# Designing a minibinder for a MarR family regulator

The target is a MarR family winged helix-turn-helix transcriptional regulator from Clostridium sp.

Target sequence: MDNTLIDISENLFSLIIRIHRTTFSQDELVKCMPLPPSHVKVIFYLVHHGQEATVSKIAESLRISKPNMTPIIDNLISEGLVERLQDPKDRRKILIKLTT

Starting binder: EELEEEIEILRRMAEFLEAADDDDDPDKHAEEFAKFLAEISDEAKEAAFIFRFFYKYGGPKTSIIGVVLYLYFYLFQ

A model of the two together, with the target as the first chain:
């Protein structure tokens, strides 16, 4: 295994542990992202939950109101980062899915 | 303070990845790193996806920050 990749992994893991111990550093790192914090959180939620979820599940987990979710989802769709899908098992459900 | 140290570590790692991107095939380096992450553990497979997702969107610095934030939000709570 390449020593360079091992070094990167160890530094990344150490950094994550340090960030975990301070909430302030999380807020500063989110500001370095090219997306608003709420948009980043939606992407992370989808990755962690099988890359698709209903808007209701996302809103509940992130404590964002459904009216505030709509513009976030629309922006993510316009950026090509997510898409809307109809659930084949329940046609009344709309799923939000990460694009490839 | 602790925040400044953590930002310095991240900046140095981003500089390292930028130096690797001066190679002939920077997308190959990014793919190798994502593959390495996916081999470590099942939790790292999600981080590998995040790395590739943000690499296409904003390059290597965005990818590293994204992976760190993702692991913080979901693995080390």
């Amino acid at each position: 295994m390449d020593n360079t990749l091992i070094d990167i992994s160890e530094n990344l893991f150490s950094l994550i542990i340090r960030i975990h111990r301070t909430t302030f550093s999380q807020d500063e790192l989110v500001k370095c992202m090219p997306l608003p914090p709420s948009h980043v959180k939606v992407i992370f939620y989808l990755v962690h939950h099988g890359q698709e979820a209903t808007v209701s599940k996302i809103a509940e987990s992130l404590r964002i109101s459904k009216p505030n979710m709509t513009p976030i989802i629309d922006n993510l769709i316009s950026e090509g980062l997510v898409e809307r899908l109809q659930d084949p098992k329940d046609r009344r459900k709309i799923l939000i899915k990460l694009t490839t | 303070e602790e925040l400044e140290e953590e930002i310095e570590i991240l900046r140095r790692m981003a500089e390292f990845l930028e130096a690797a991107d001066d190679d002939d095939d920077p997308d190959k380096h990014a793919e190798e790193f994502a593959k390495f992450l996916a081999e470590i553990s099942d939790e790292a497979k999600e981080a590998a996806f995040i790395f590739r997702f943000f690499y296409k969107y904003g390059g290597p610095k965005t990818s590293i920050i994204g992976v760190v934030l993702y692991l913080y939000f979901y693995l080390f709570q």

All structures and binding outcomes here are computed predictions, not measurements.

## The surface from target Leu29 to His48

Problem: The starting binder is our reference, the best design so far. The first candidate changes its glutamate 46 to isoleucine, lysine 56 to serine, isoleucine 65 to leucine and leucine 69 to alanine. Glu46 touches target Val47 and hydrogen-bonds to His48, Lys56 grazes target Thr100, and Ile65 and Leu69 cover target Leu29 and Met33. What happens?

Solution: Predicted affinity is far lower, and no reliable binding pose emerges. Alanine may leave a hydrophobic patch uncovered, though any of the mutations could contribute.

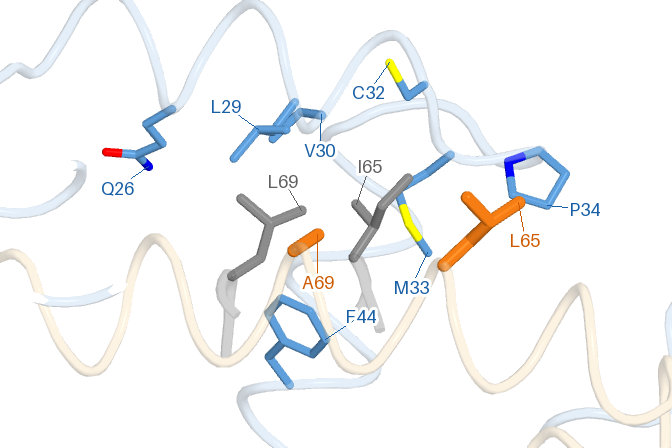
Leucine 69 to alanine and isoleucine 65 to leucine on the reference pose, with old side chains gray, new ones orange and target residues, including Leu29 and Met33, blue. Only one of the repeated predictions is pictured each time, with dashes for its possible hydrogen bonds; some don't hold up in repeat predictions, and the text doesn't count them.

Problem: Binder Phe54 sits against target Met33, Ile43 and Phe44. What if we change phenylalanine 54 to arginine and, at positions without steady contact, glutamate 32 to tyrosine and isoleucine 40 to valine?

Solution: The candidate ranks far worse and cannot be placed with confidence. Burying a charge among nonpolar residues is probably costly.

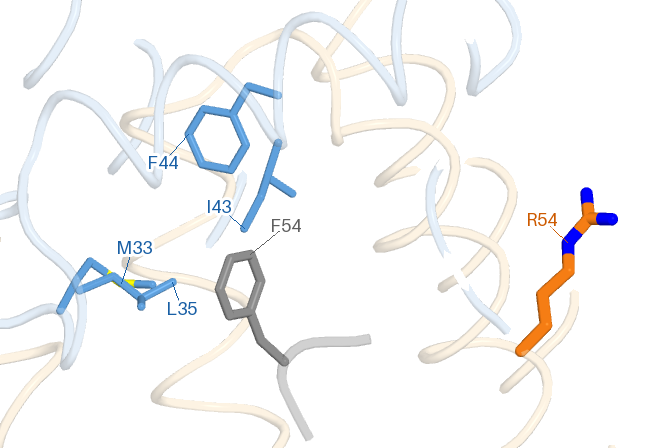
Phenylalanine 54 to arginine on the reference pose, near target Met33, Ile43 and Phe44.

Problem: Next come phenylalanine 33 to tyrosine, isoleucine 65 to histidine, tyrosine 70 to histidine and tyrosine 74 to aspartate. Phe33 has no steady partner, Ile65 touches target Leu29, Cys32 and Met33, and Tyr70 and Tyr74 meet target Phe44 and His48. How does this set fare?

Solution: It is predicted to diminish binding sharply, leaving the pose uncertain. More polar side chains may suit these largely hydrophobic surfaces poorly.

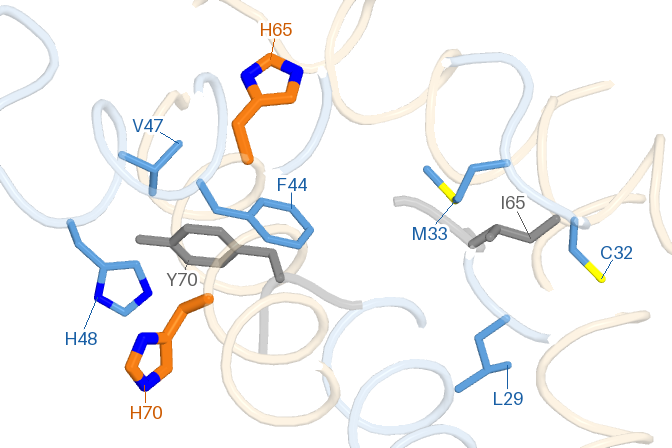
Tyrosine 70 and isoleucine 65 to histidine, with target Leu29, Met33, Phe44 and His48.

Problem: What about glutamate 5 to glutamine, glutamate 6 to serine, leucine 17 to methionine and glutamate 46 to leucine? Only Glu46 steadily touches the target, at Val47 and His48.

Solution: Predicted affinity is much lower, with no dependable pose. Leucine's side chain cannot hydrogen-bond to target His48, which may be part of the cost.

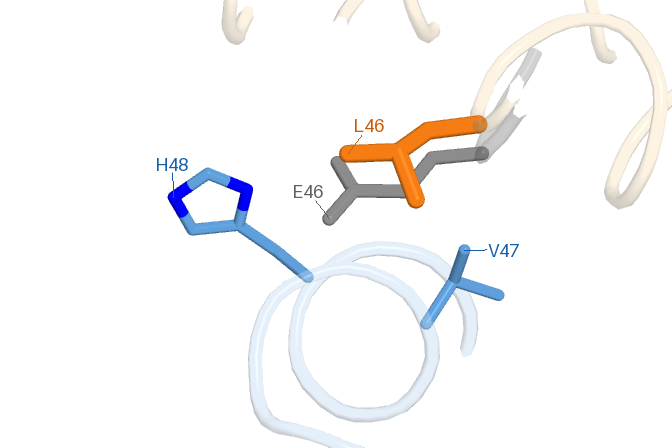
Glutamate 46 to leucine on the reference pose, beside target Val47 and His48.

Problem: Another candidate combines glutamate 1 to glutamine, glutamate 6 to glutamine, glutamate 32 to aspartate and glutamate 46 to isoleucine. Again, only Glu46 has steady target contacts. Where does it rank?

Solution: It ranks worse, and its placement is unclear. A nonpolar residue beside target His48 is again a suspect, though not tested alone.

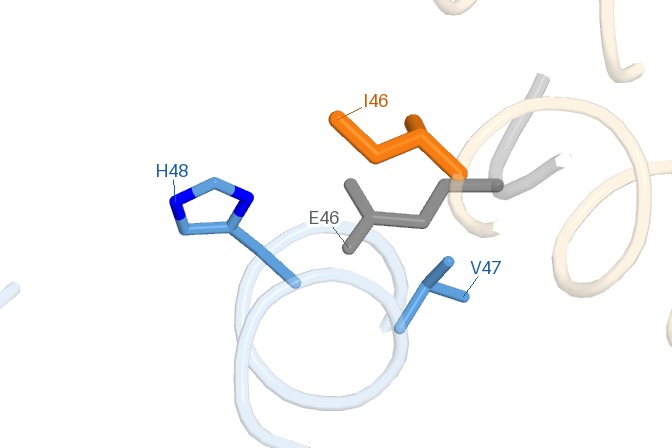
Glutamate 46 to isoleucine on the reference pose, beside target Val47 and His48.

Problem: Binder Leu10 touches target Leu15, Val68 touches target Ile16, and Leu69 meets target Leu29, Val30, Met33 and Phe44. What follows from leucine 10 to lysine, valine 68 to alanine and leucine 69 to glutamate?

Solution: These mutations are expected to reduce affinity greatly, and no clear pose forms. Two new charges and a shorter side chain likely undermine hydrophobic packing.

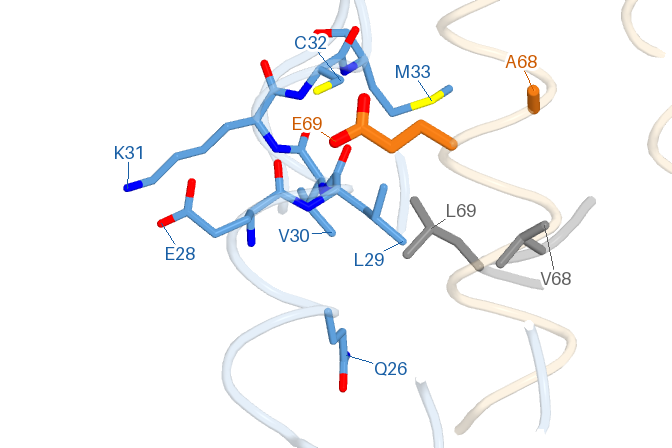
Leucine 69 to glutamate and valine 68 to alanine on the reference pose, near target Leu29, Val30 and Met33.

Problem: Consider glutamate 6 to threonine, phenylalanine 33 to tyrosine, glutamate 46 to histidine and phenylalanine 54 to arginine. Only Glu46 and Phe54 engage the target, around His48 and Ile43 respectively. What is the effect?

Solution: The candidate ranks far worse, without a trustworthy pose. As before, arginine 54 plausibly conflicts with its nonpolar surroundings.

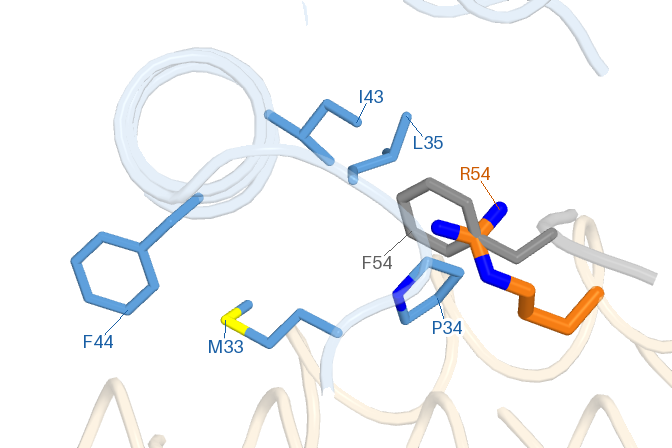
Phenylalanine 54 to arginine, with target Met33, Ile43 and Phe44.

## The aromatic face of binder helices 3 and 4

Problem: Binder Ile50 touches target Phe44 and Val47, Phe73 meets target Gln26, Lys41 and Phe44, and Phe76 rests on target Phe13. How do isoleucine 50 to phenylalanine, phenylalanine 73 to methionine and phenylalanine 76 to histidine fare?

Solution: They are predicted to impair binding severely. With no reliable pose, crowding at position 50 and poorer packing at 76 remain guesses.

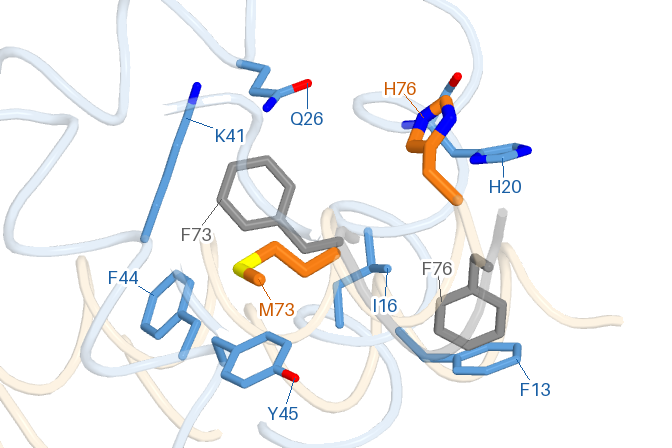
Phenylalanine 76 to histidine and phenylalanine 73 to methionine on the reference pose, near target Phe13, His20 and Phe44.

Problem: Now take phenylalanine 49 to isoleucine, lysine 56 to tyrosine, leucine 69 to asparagine and tyrosine 74 to arginine. Phe49 touches target Val47, Gln51 and Leu98, Lys56 brushes target Thr100, and Leu69 and Tyr74 share target Phe44. Which way does affinity move?

Solution: Predicted affinity is lower, and the new contacts are uncertain. Polar asparagine 69 may be a poor match for its hydrophobic patch.

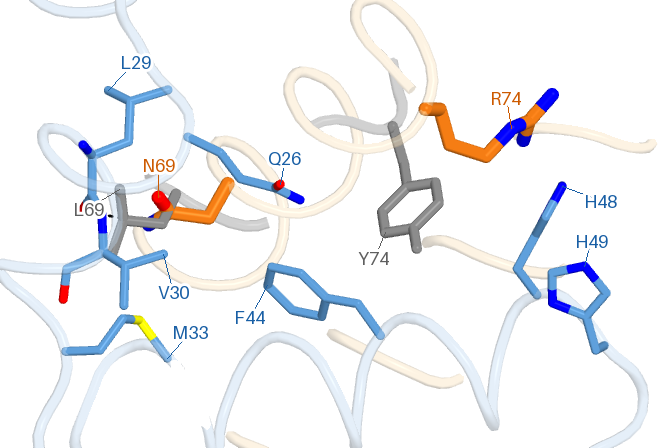
Leucine 69 to asparagine and tyrosine 74 to arginine, with target Leu29, Phe44 and His48.

Problem: Binder Tyr70 hydrogen-bonds to target His48 and, like Tyr74, leans on target Phe44, while binder Phe33 lacks steady contact. What do phenylalanine 33 to tryptophan, tyrosine 70 to glutamine and tyrosine 74 to phenylalanine do?

Solution: The candidate ranks worse. No convincing pose emerges, so contacts cannot explain the loss.

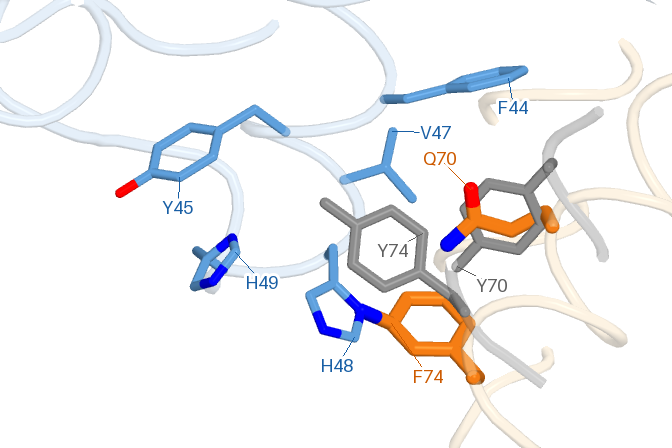
Tyrosine 70 to glutamine and tyrosine 74 to phenylalanine, with target Phe44, Val47 and His48.

Problem: What about methionine 13 to isoleucine, phenylalanine 49 to valine and phenylalanine 54 to methionine? Met13 has no steady partner, Phe49 covers target Val47 and Leu98, and Phe54 covers target Met33, Ile43 and Phe44.

Solution: This combination is expected to reduce affinity, and its pose is doubtful. All three positions stay hydrophobic, suggesting that shape matters too.

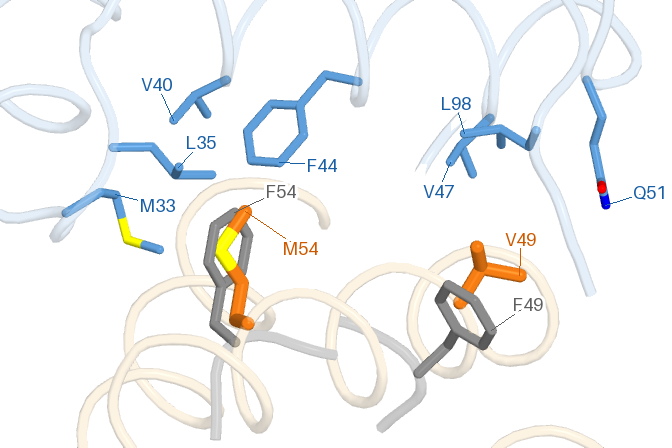
Phenylalanine 54 to methionine and phenylalanine 49 to valine, with target Met33, Phe44, Val47 and Leu98.

Problem: Binder Tyr57 lies against target Pro34, Leu35 and Leu81, Glu46 bonds to target His48, and Leu3 makes no lasting contact. What comes of leucine 3 to lysine, glutamate 46 to methionine and tyrosine 57 to glutamate?

Solution: Predicted affinity is far lower, with no settled pose. Trading a ring for a charge on a nonpolar patch probably hurts, as may losing Glu46.

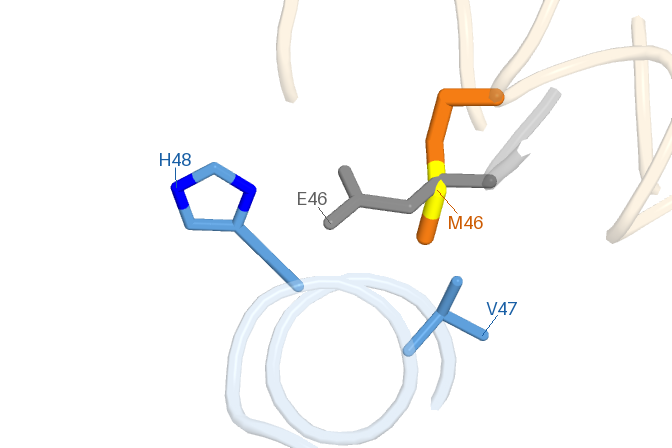
Glutamate 46 to methionine on the reference pose, beside target Val47 and His48.

Problem: Binder Tyr70 and Phe73 both touch target Phe44, while Glu6 has no steady partner. How do glutamate 6 to threonine, tyrosine 70 to asparagine and phenylalanine 73 to glutamine perform?

Solution: Predicted affinity is about unchanged, so the reference stays. In a shifted pose, Asn70 keeps the hydrogen bond to target His48, while Thr6 and Gln73 make no steady contact. Binder Glu46 loses its hydrogen bond and Tyr74 its packing. The contacts do not explain this tolerance, but the two replaced rings and the Glu46 bond appear dispensable here.

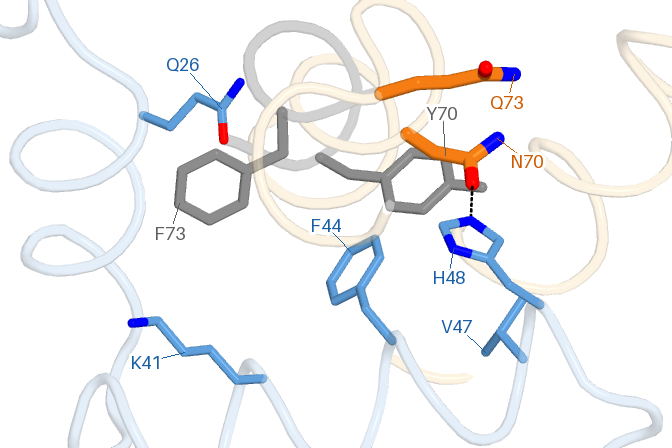
Tyrosine 70 to asparagine and phenylalanine 73 to glutamine, with target Gln26, Phe44 and His48.

Problem: Next are phenylalanine 49 to isoleucine, lysine 61 to arginine, leucine 69 to tryptophan and leucine 75 to alanine. Phe49 touches target Val47, Gln51 and Leu98, and Leu69 touches target Leu29, Val30, Met33 and Phe44. The others lack steady contacts. What happens?

Solution: The set is predicted to improve binding, and all four mutations enter the new reference. Trp69 keeps leucine's partners and adds target Pro37 and Val40. Ile49 retains only target Val47, and Arg61 and Ala75 gain no steady partners. The pose shifts, costing binder Tyr70 and Phe73 some packing.

Tryptophan's large ring probably fills the hydrophobic patch more completely. That fits the losses with alanine, glutamate and asparagine there, although no candidate isolates it.

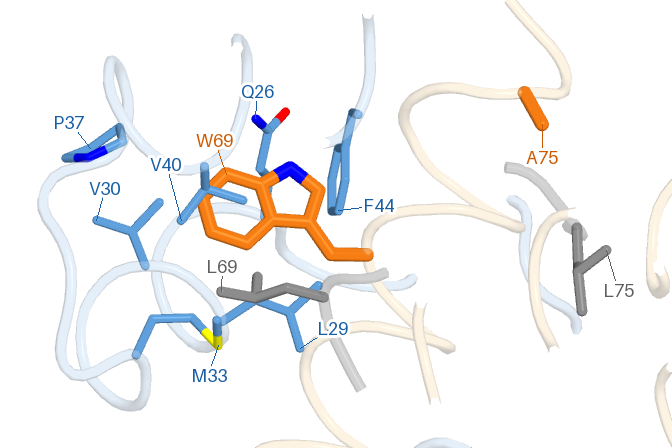
Leucine 69 to tryptophan and leucine 75 to alanine, with target Met33, Pro37, Val40 and Phe44.

## Around target Leu98 and Leu15

Problem: Binder Phe53 touches target Ile43, Leu81 and Leu98. What if phenylalanine 53 to aspartate joins three mutations at positions without steady contact: glutamate 2 to lysine, leucine 17 to isoleucine and arginine 61 to lysine?

Solution: The candidate ranks far worse than the new reference and has no credible pose. Aspartate would likely shed water with little compensation from these nonpolar neighbors.

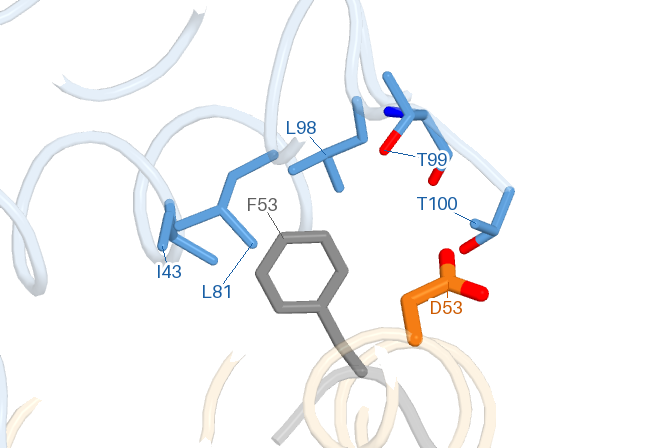
Phenylalanine 53 to aspartate on the reference pose, near target Ile43, Leu81 and Leu98.

Problem: What about leucine 3 to phenylalanine, leucine 10 to isoleucine and phenylalanine 53 to isoleucine? Leu3 has no steady partner, Leu10 now touches target Ile16, and Phe53 meets target Ile43, Leu81 and Leu98.

Solution: These mutations are predicted to boost binding greatly, and all are carried forward. Phe3 reaches target Thr23, Phe24 and Glu28, Ile10 meets target Leu15, and Ile53 keeps only target Leu98. As the pose shifts, binder Glu5 forms a salt bridge with target Arg18, and Glu6 settles against target Leu15. The gain plausibly comes from the more engaged N-terminal end, with position 53 smaller but still nonpolar.

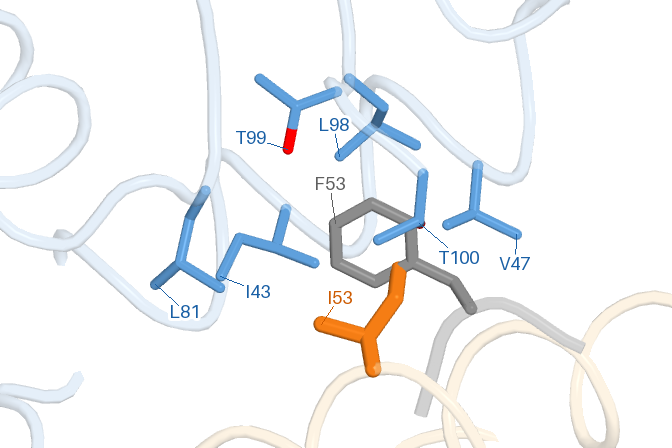
Phenylalanine 53 to isoleucine, with target Ile43, Leu81 and Leu98.

Problem: Binder Glu6 now touches target Leu15 and Phe24 and forms a salt bridge with Arg18. Ile49 touches target Val47, and Lys45 lacks steady contact. How do glutamate 6 to glutamine, lysine 45 to glutamate and isoleucine 49 to arginine fare?

Solution: Predicted affinity is much lower, so the reference stands. Arg49 hydrogen-bonds to target Gln51, but Gln6 and Glu45 have no steady partners. The pose moves, and binder Tyr70 and Phe73 gain packing while Phe3 loses its patch. Releasing that patch and the Glu6 salt bridge probably outweighs the gains.

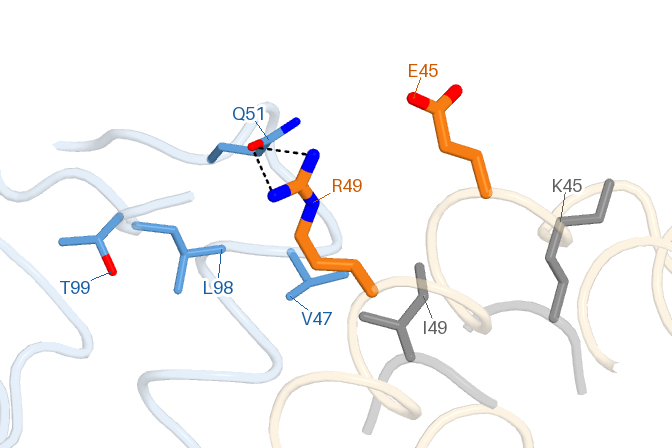
Isoleucine 49 to arginine and lysine 45 to glutamate, with target Val47, Gln51 and Leu98.

## The whole interface

The best design carries Phe3, Ile10, Ile49, Ile53, Arg61, Trp69 and Ala75. It ranks far better than the start, and its interface is predicted with confidence.

Final binder: EEFEEEIEIIRRMAEFLEAADDDDDPDKHAEEFAKFLAEISDEAKEAAIIFRIFYKYGGPRTSIIGVVWYLYFYAFQ

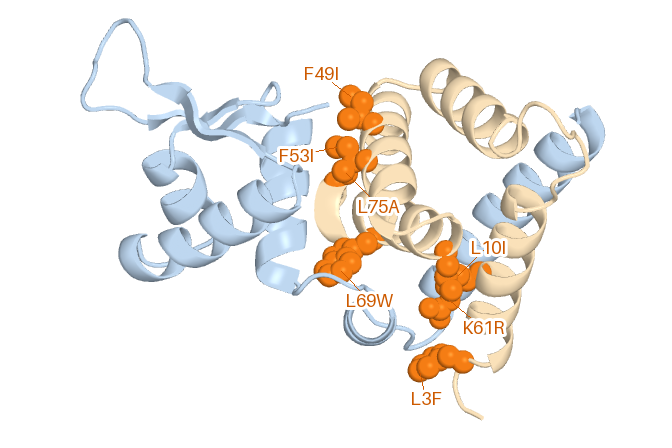
The final complex, with the target pale blue, the binder pale orange and side chains that differ from the start as orange spheres.

The predictions favor a broad hydrophobic center. On the binder, that means a large ring at 69 for the patch around target Met33, Pro37 and Val40, supported by aromatic Phe54 and Tyr57 and aliphatic Ile50 and Ile65. Isoleucine suffices at 49 and 53.

Toward the edges, they favor an aromatic residue at binder position 3 against target Phe24, an aliphatic one at 10 against target Leu15, and glutamates at 5 and 6 facing target Arg18. Binder Glu46 and Tyr70 offer hydrogen bonds to target His48.

They disfavor charges at binder positions 53, 54 and 57, small or polar residues at 69, and replacing Glu46. Because every candidate combines several mutations, these preferences are inferred from patterns rather than established one residue at a time.